Reading a nanobody interface on a zinc uptake regulator

The nanobody in this tutorial covers a patch on the zinc uptake regulator from an unclassified Candidatus Tokpelaia. The patch joins the target's N-terminus, leucines in and beside two helices, and a loop carrying a phenylalanine. All structures and changes in binding here are computed, and none has been measured.

Target sequence, possibly one domain of the protein: MKLTSKQDSVLSLLLQEKKTLSAYTILERLRHQGFRAPLQVYRVLDKLIELGLVHRLESMNSFIACSYPQFENHTLIAFTICKHCENITEFHNKILNEELNKYMQTIHFQEEGTKLEIRGTCALCQKRQVIS

Starting nanobody: QVQLQESGGGLVQPGGSLRLSCAASGRIVDILFSSWFRQAPGKEREFVATAYWSGGSTFYADSVQGRFTVSRDNAKNTVYLQMNSLKPEDTAVYYCAIRALLSDGTAKNYWGQGTQVTVSS

Predicted starting complex, target first:
Amino acid sequence: MKLTSKQDSVLSLLLQEKKTLSAYTILERLRHQGFRAPLQVYRVLDKLIELGLVHRLESMNSFIACSYPQFENHTLIAFTICKHCENITEFHNKILNEELNKYMQTIHFQEEGTKLEIRGTCALCQKRQVIS
Amino acid sequence: QVQLQESGGGLVQPGGSLRLSCAASGRIVDILFSSWFRQAPGKEREFVATAYWSGGSTFYADSVQGRFTVSRDNAKNTVYLQMNSLKPEDTAVYYCAIRALLSDGTAKNYWGQGTQVTVSS
């Protein structure tokens, strides 16, 4: 089954914005496309997340389209979040993922997914702080 | 079982054009997004282009912007990379990757084996 028109609309909005949006903002922007309640938006987002097209940022309770093409079957999904400008960067690191998997094996834990959100200060904002 | 078959690579003179194809075989409902990567000798694999077929967004590396174009054949589960105005710097093994929607409603990633593109006089 192809994506539904509602799924396409939410994904297209997130791809255009290139930033996180809350479910309420998505509802507001797409109300004219048959969305009437936040639950309808969450159902769409849940499917898009399952398909690997959208990520939820837990610390921000918001959603972003996958902006980094990830094609490895990794369990680690990682973000940096700048606390000053709120720039969000998705990254993938093979060595970090492999070391995490090795540790899970030593403790006999069957990992089904890992999301890492790292808060800090991006390079641009660090330069601005130096010029205080 | 899904497999990707890349084709269209070869030897071409600077300024020339090639079209790479990436055909998916097996039980695929749709291609959700696809990417092209390349790896030159002695260098790390680098991003070339991505297309999100839902929503119609495309993204290109700066080094190929304006010269390369991604497209697809919706009927054949095939994606293309049209490469124009080729330069010796474009010489590399080109890899196709896709995220495919499967009949059970899940999605999986697949990689091709790569195709050689050589741009030289």
């Amino acid at each position: 089954m192809k994506l539904t028109s509602k799924q396409d609309s939410v994904l297209s909005l997130l791809l255009q914005e290139k930033k996180t949006l809350s479910a309420y903002t998505i509802l507001e922007r797409l109300r004219h496309q048959g969305f009437r309640a936040p639950l309808q938006v969450y159902r769409v987002l849940d499917k898009l997340i399952e398909l690997g097209l959208v990520h939820r940022l837990e610390s921000m309770n918001s959603f972003i389209a996958c902006s980094y093409p990830q094609f490895e079957n990794h369990t680690l999904i990682a973000f940096t979040i700048c606390k000053h400008c709120e720039n969000i960067t998705e990254f993938h690191n093979k060595i970090l993922n492999e070391e995490l998997n090795k540790y899970m094996q030593t403790i006999h834990f069957q990992e089904e997914g890992t999301k890492l959100e790292i808060r800090g200060t991006c390079a641009l904002c660090q330069k601005r702080q130096v010029i205080s | 079982q899904v497999q990707l078959q890349e084709s269209g690579g070869g030897l071409v003179q600077p300024g020339g054009s090639l079209r790479l194809s990436c055909a998916a075989s097996g039980r695929i409902v749709d291609i959700l997004f696809s990417s092209w990567f390349r790896q030159a000798p002695g260098k790390e694999r680098e991003f070339v282009a991505t297309a999100y077929w839902s929503g119609g967004s495309t993204f290109y590396a700066d080094s190929v912007q304006g010269r390369f174009t991604v497209s697809r054949d919706n009927a054949k589960n095939t994606v293309y990379l049209q490469m124009n105005s080729l330069k010796p710097e474009d010489t590399a093994v080109y890899y196709c990757a896709i995220r495919a929607l499967l009949s059970d409603g899940t999605a999986k990633n697949y990689w091709g084996q790569g195709t050689q593109v050589t741009v030289s006089s």

Numbering is sequential along each chain, with no antibody scheme. Substitutions are always in the binder, and each mutant is built on and compared with the current lead, the best design so far.

Q: The first mutant changes phenylalanine 33 to leucine, tyrosine 52 to arginine, serine 54 to threonine and arginine 99 to isoleucine. The original residues touch, respectively, target Leu53 and Phe71, Leu15 and Cys66, Asp8, and Leu51. What is the expected effect on binding?

A: It is expected to diminish greatly. The mutant has no reliable modelled position on the target, and the blame cannot be divided among four substitutions.

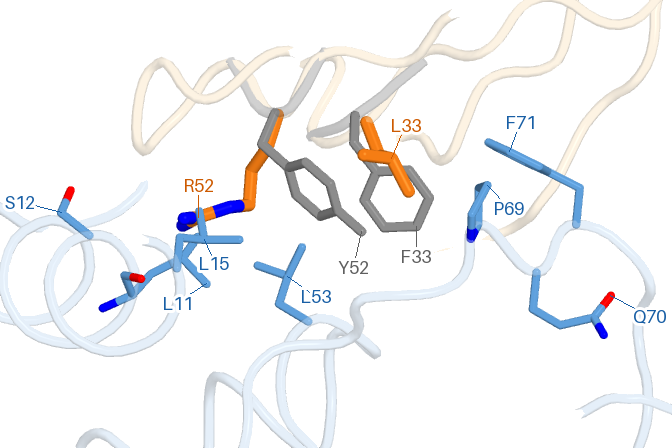
Phenylalanine 33 to leucine and tyrosine 52 to arginine are overlaid on the starting pose near target Leu15, Leu53 and Phe71, with old side chains gray, new ones orange and target residues blue. Here and below, any dashes link polar atoms that lie close in one sampled model; the description keeps to bonds found in a majority of the models.

Q: Binder Val29, in CDR1, rests against target Met1. Is the predicted effect of valine 29 to threonine positive, negative or null?

A: Essentially null. Threonine has a similar branched shape and keeps the contact, so a hydroxyl seems tolerable here.

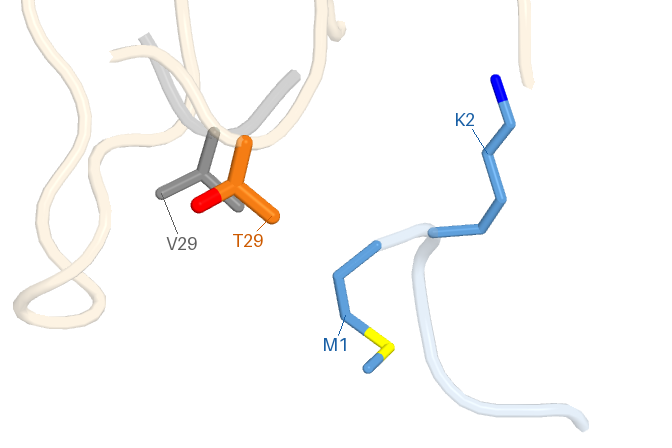
Valine 29 to threonine is shown with target Met1 and Lys2.

Q: Binder Arg99, in CDR3, lies against target Leu51 and hydrogen-bonds to its backbone. How does arginine 99 to phenylalanine fare?

A: Far worse in the prediction, with no dependable binding arrangement. Phenylalanine cannot donate a side-chain hydrogen bond, and its rigid ring may not fit where the flexible arginine does.

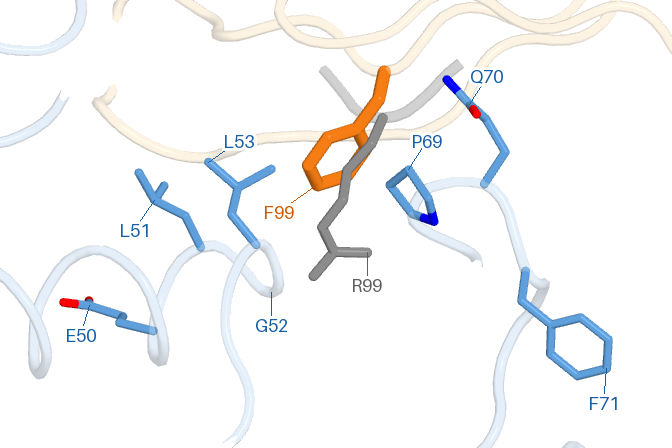
Arginine 99 to phenylalanine is shown with target Leu51, Gly52 and Gln70.

Q: Binder Ser54, in CDR2, hydrogen-bonds to target Asp8. Does serine 54 to lysine leave the target more firmly bound?

A: No, about as firmly, by prediction. Lysine forms a salt bridge with Asp8, and binder Tyr52 gains contact with target Leu11. An exposed charge pair may only repay the cost of shedding water.

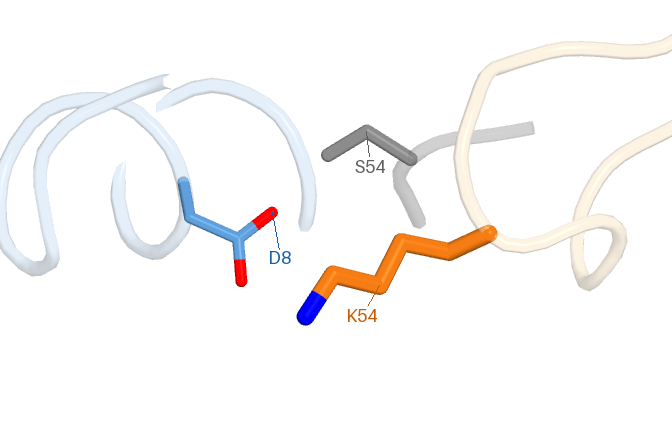
Serine 54 to lysine is shown with target Asp8, the old binder overlaid on the new pose.

Q: Binder Asn109, in CDR3, touches target Phe71 and hydrogen-bonds to the backbone of target Gln70. Is asparagine 109 to aspartate worth synthesizing for tighter binding?

A: Likely so: predicted binding improves, and this becomes the current lead. Aspartate keeps the Phe71 contact, while binder Arg99 takes over bonding to Gln70. Binder Leu101 gains target Lys2, and binder Ala107 leaves target Leu51. The new negative charge may help position the arginine.

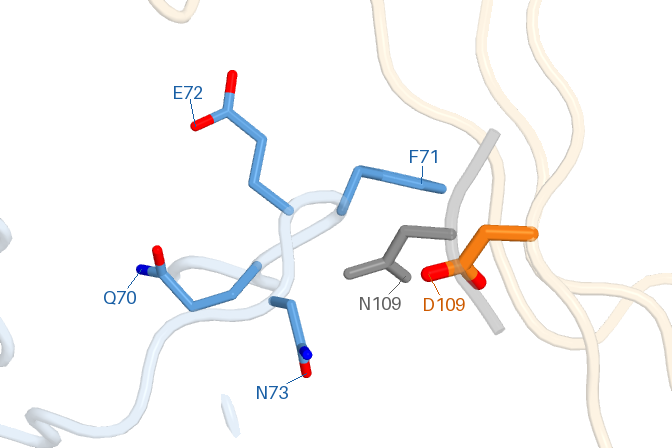
Asparagine 109 to aspartate is shown with target Gln70 and Phe71.

Q: Binder Phe33, in CDR1, sits against target Leu53, Pro69 and Phe71. Suppose phenylalanine 33 to leucine is introduced alone. What happens?

A: Binding is predicted to improve, and the substitution is kept. Leucine holds all three contacts. Binder Asp30 now reaches target Lys2, Leu101 reaches target Leu51, and Tyr52 bonds to the backbone of target Leu53. A smaller hydrophobic side chain probably lets its neighbours settle closer.

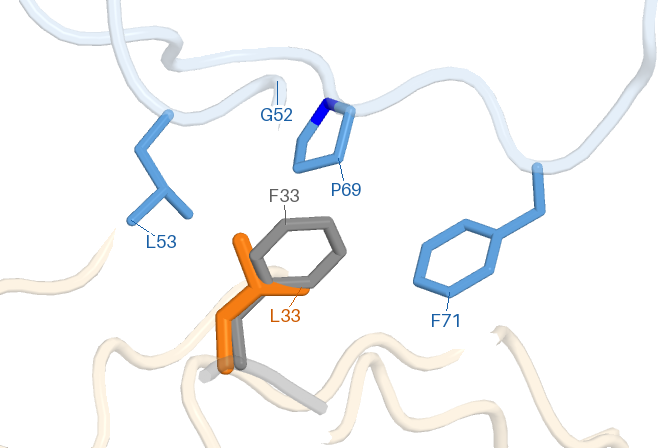
Phenylalanine 33 to leucine is shown with target Leu53, Pro69 and Phe71.

Q: Binder Tyr52, in CDR2, covers target Leu11, Leu15 and Leu53 and bonds to the Leu53 and Cys66 backbones. Binder Arg99 bonds to the backbones of target Gly52 and Gln70. What should tyrosine 52 to glutamate with arginine 99 to phenylalanine do?

A: They are expected to diminish binding sharply, and the model cannot place the mutant with confidence. Phe99 was already damaging alone, so the glutamate's share is unknown, though a charge is a poor match for leucines.

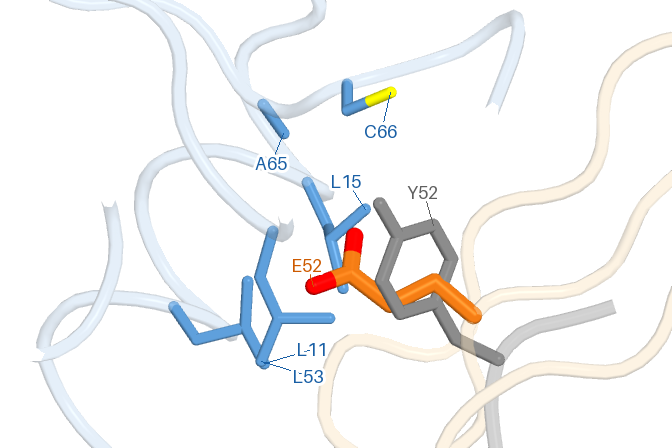
Tyrosine 52 to glutamate is overlaid on the earlier pose near target Leu11, Leu15, Leu53 and Cys66.

Q: In CDR2, binder Thr50 touches target Pro69, and Phe59 touches target Leu15 and Ser67. Is the predicted effect of threonine 50 to serine with phenylalanine 59 to leucine positive, negative or null?

A: Negative. Ser50 only grazes Pro69, Leu59 only grazes Ser67, and binder Leu33 loses target Leu53. The smaller side chains probably leave gaps, though either could be responsible.

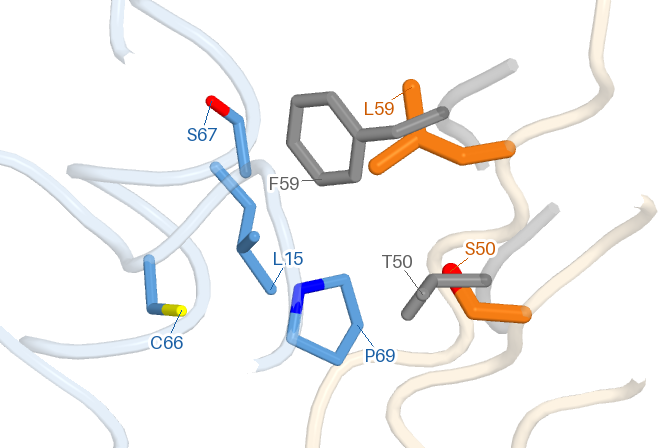
Phenylalanine 59 to leucine and threonine 50 to serine are shown with target Leu15, Ser67 and Pro69.

Q: Binder Val29 now just brushes target Met1, while Ser57, in CDR2, meets target Leu15. How does valine 29 to aspartate with serine 57 to alanine fare?

A: It fares better in the prediction, and both are carried forward. Asp29 has no lasting target contact, and Ala57 stays against Leu15. Alanine may suit that nonpolar neighbour, but the contacts do not really explain the gain.

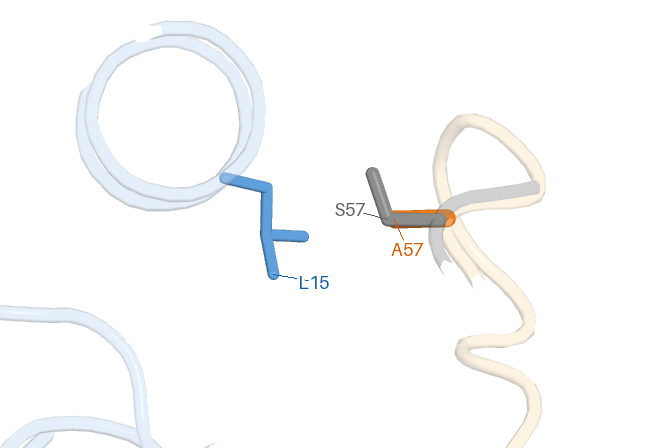
Serine 57 to alanine is shown with target Leu15.

Q: Binder Ser54 still hydrogen-bonds to target Asp8. Does serine 54 to threonine give a firmer hold?

A: No, the predicted hold is about the same. Threonine keeps the bond and also nestles against target Asp8, Leu11 and Ser12, so extra contact need not bring a gain. The current lead keeps serine.

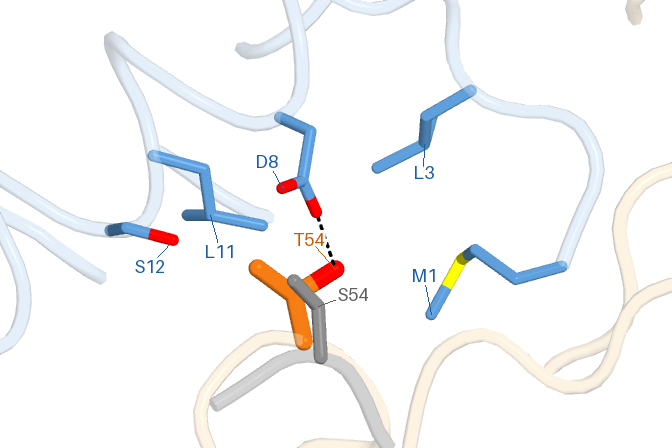
Serine 54 to threonine is shown with target Asp8, Leu11 and Ser12.

Q: The next mutant combines tryptophan 53 to glutamine, serine 54 to threonine and glycine 55 to alanine in CDR2 with serine 103 to aspartate in CDR3. Binder Trp53 and Gly55 have no stable target contact, Ser54 bonds to target Asp8, and Ser103 skims target Met1. Is it worth making?

A: Probably, since binding is predicted to improve, and all four enter the current lead. Gln53 remains out of contact. Thr54 keeps its bond and touches target Leu11, Ser12 and Leu15, while Ala55 meets Ser12. Binder Asp103 and Asp30 both bond to the backbone of target Met1. Threonine alone made little difference, so the gain probably needs at least one of the others.

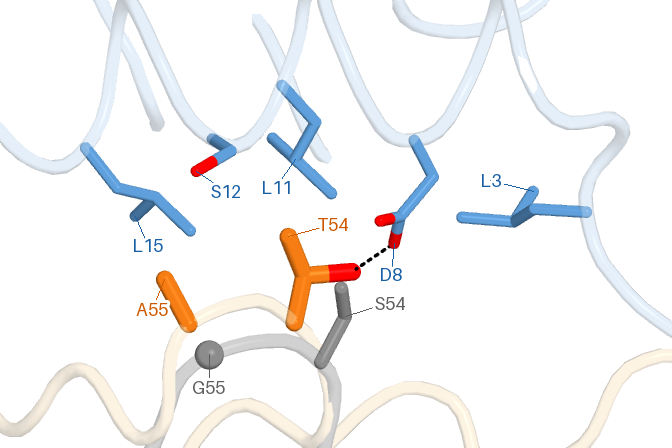
Serine 54 to threonine and glycine 55 to alanine are shown with target Asp8, Leu11, Ser12 and Leu15.

Q: Binder Tyr52 spans target Leu11, Leu15 and Leu53 and bonds to the Cys66 backbone. Suppose we change tyrosine 52 to valine. What follows?

A: Predicted binding weakens. Valine scarcely reaches Leu15 and seems too short for this site. Binder Asp30 also loses its bond to target Met1 and its salt bridge with target Lys2.

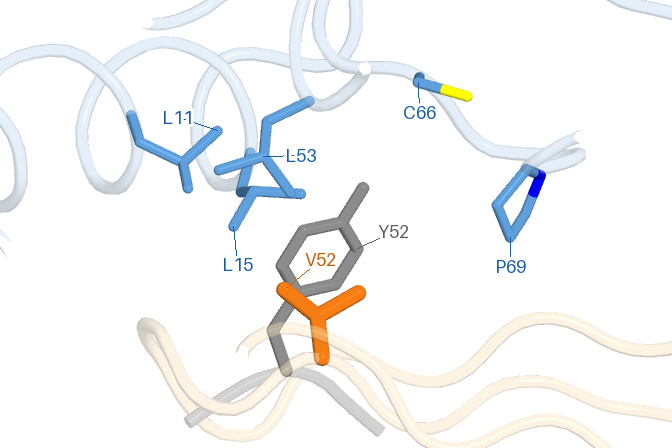
Tyrosine 52 to valine is shown with target Leu11, Leu15, Leu53 and Cys66.

Q: Binder Asp30 holds target Met1 and Lys2, Ala57 touches target Leu15, and Phe59 touches target Leu15 and Ser67. Binder Leu101 lies against target Met1, Lys2, Leu3 and Leu51. What is expected from aspartate 30 to glutamate, alanine 57 to phenylalanine, phenylalanine 59 to valine and leucine 101 to glutamate together?

A: Binding is expected to fall steeply. Glu30 loses the hydrogen bond and salt bridge, Val59 loses steady contact, and Glu101 retains only target Met1 and Leu51, although Phe57 adds target Gln16. Lost hydrophobic packing is a plausible cause, but no substitution is isolated.

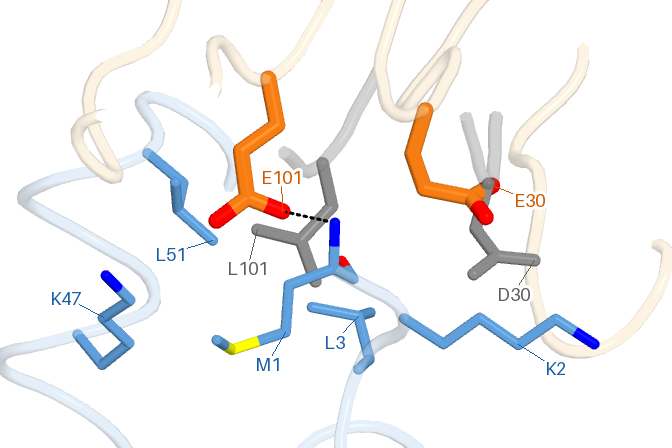
Leucine 101 to glutamate and aspartate 30 to glutamate are shown with target Met1, Lys2, Leu3 and Leu51.

Q: Binder Leu102, in CDR3, hardly meets target Met1. Is the predicted effect of leucine 102 to proline positive, negative or null?

A: Roughly null. Proline is equally peripheral. Binder Leu101 trades contact with target Lys2 and Leu3 for a backbone-to-backbone hydrogen bond with Met1, perhaps an even exchange.

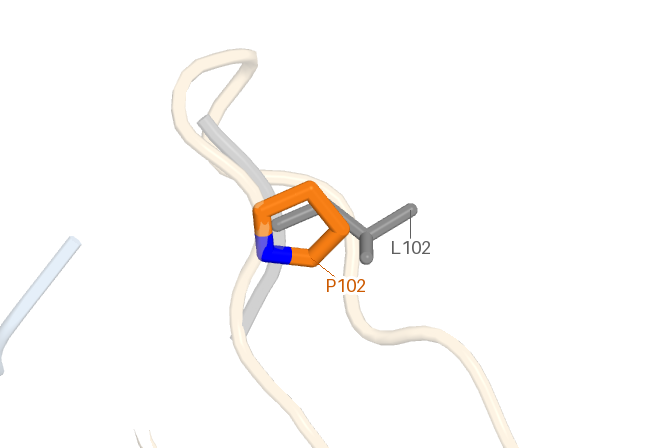
Leucine 102 to proline is shown, with no target residue near enough to draw.

Q: How does tyrosine 52 to arginine fare, replacing the ring that meets target Leu11, Leu15, Leu53 and Cys66?

A: Far worse, by prediction. Arginine keeps Leu15 and the Cys66 bond but loses the other two leucines. Binder Leu33 loses target Phe71, and Asp30 loses its polar links. The hydrogen bond apparently cannot make up for putting a charge on a hydrophobic patch.

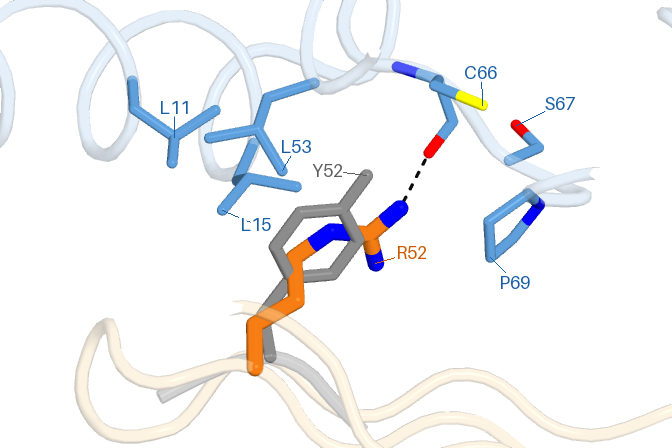
Tyrosine 52 to arginine is shown with target Leu11, Leu15, Leu53 and Cys66.

Q: Does tyrosine 52 to leucine, at that same site among the target's three leucines and Cys66, give a firmer hold?

A: No, the modelled hold is less firm. Leucine keeps only Leu15, binder Leu32 and Leu33 lose target Leu53, and the Asp30 salt bridge disappears. Hydrophobicity alone seems insufficient without tyrosine's breadth and hydroxyl.

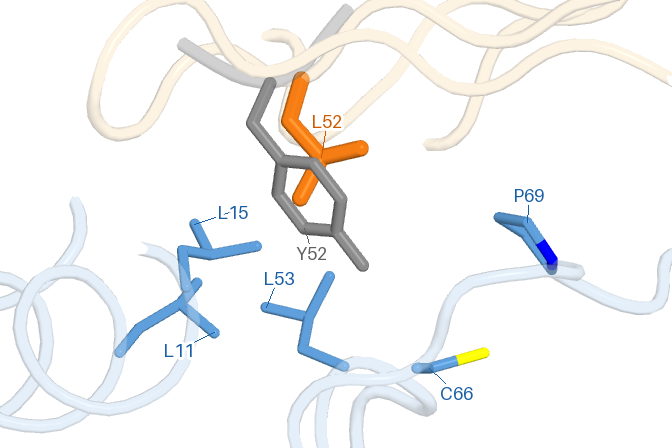
Tyrosine 52 to leucine is shown with target Leu11, Leu15, Leu53 and Cys66.

Q: Binder Asp103 bonds to the backbone of target Met1. Is aspartate 103 to glutamate worth synthesizing?

A: Probably not, as predicted binding looks unchanged. Glutamate only brushes Met1, and binder Asp30 loses its salt bridge with target Lys2, which suggests that neither link is essential.

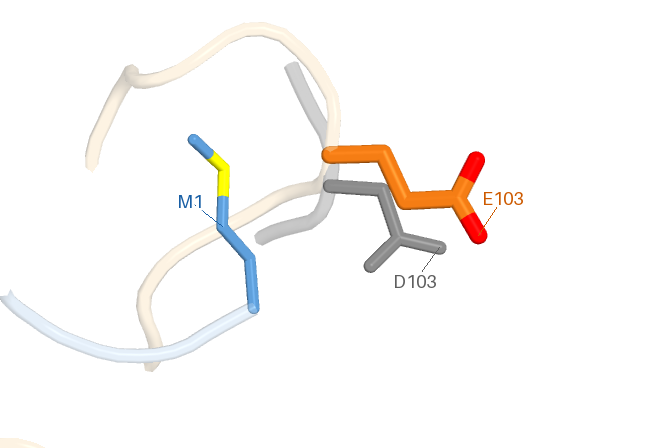
Aspartate 103 to glutamate is shown with target Met1.

Q: Binder Asp30 and Asp103 bond to target Met1, Leu32 touches target Leu3 and Leu53, and Thr54 bonds to target Asp8. Suppose we introduce aspartate 30 to glycine, leucine 32 to tyrosine, threonine 54 to alanine and aspartate 103 to arginine. What happens?

A: Binding is predicted to weaken greatly. Gly30 and Arg103 only skim Met1, and Ala54 keeps just target Leu11. Tyr32 gives up Leu3 while touching target Leu51 and bonding to its backbone. Losing several polar links and placing arginine near the positive N-terminus may both contribute.

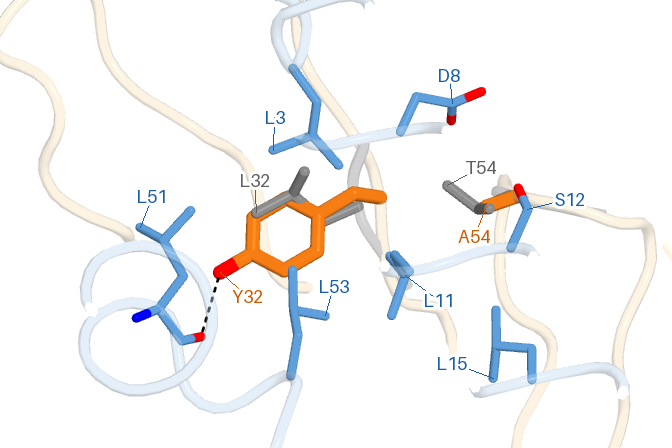
Threonine 54 to alanine and leucine 32 to tyrosine are shown with target Leu3, Asp8, Leu11, Leu51 and Leu53.

The best design overall is the current lead, which differs from the start at binder Asp29, Leu33, Gln53, Thr54, Ala55, Ala57, Asp103 and Asp109. It is predicted to bind far better than the start, with a confidently modelled interface.

Final nanobody: QVQLQESGGGLVQPGGSLRLSCAASGRIDDILLSSWFRQAPGKEREFVATAYQTAGATFYADSVQGRFTVSRDNAKNTVYLQMNSLKPEDTAVYYCAIRALLDDGTAKDYWGQGTQVTVSS

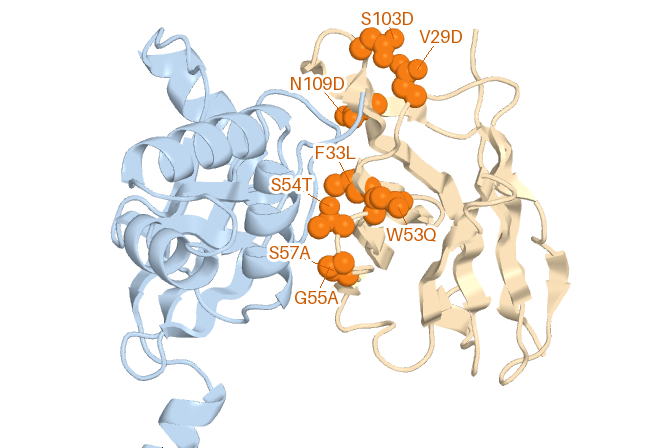
The final complex is shown with the target pale blue, the binder pale orange and side chains that differ from the start as orange spheres.

On this target, the predictions favor tyrosine at binder position 52, covering target Leu11, Leu15 and Leu53 while bonding to the Cys66 backbone. They favor arginine at 99, bonding to the backbones of target Leu51, Gly52 and Gln70, together with aspartate at 109. Leucine is preferred to phenylalanine at 33, where it joins binder Ser35, Phe37, Ala97, Asp109 and Trp111 around target Phe71.

Evidence from combined substitutions more tentatively favors keeping binder Thr50, Phe59, Leu32 and Leu101 for packing, a hydrogen-bond donor at 54 for target Asp8, and acidic residues near the target's N-terminus. Binder positions 29 and 102 appear tolerant. The predictions argue against smaller or charged side chains at 52, phenylalanine at 99, and assuming that an added contact or salt bridge means tighter binding.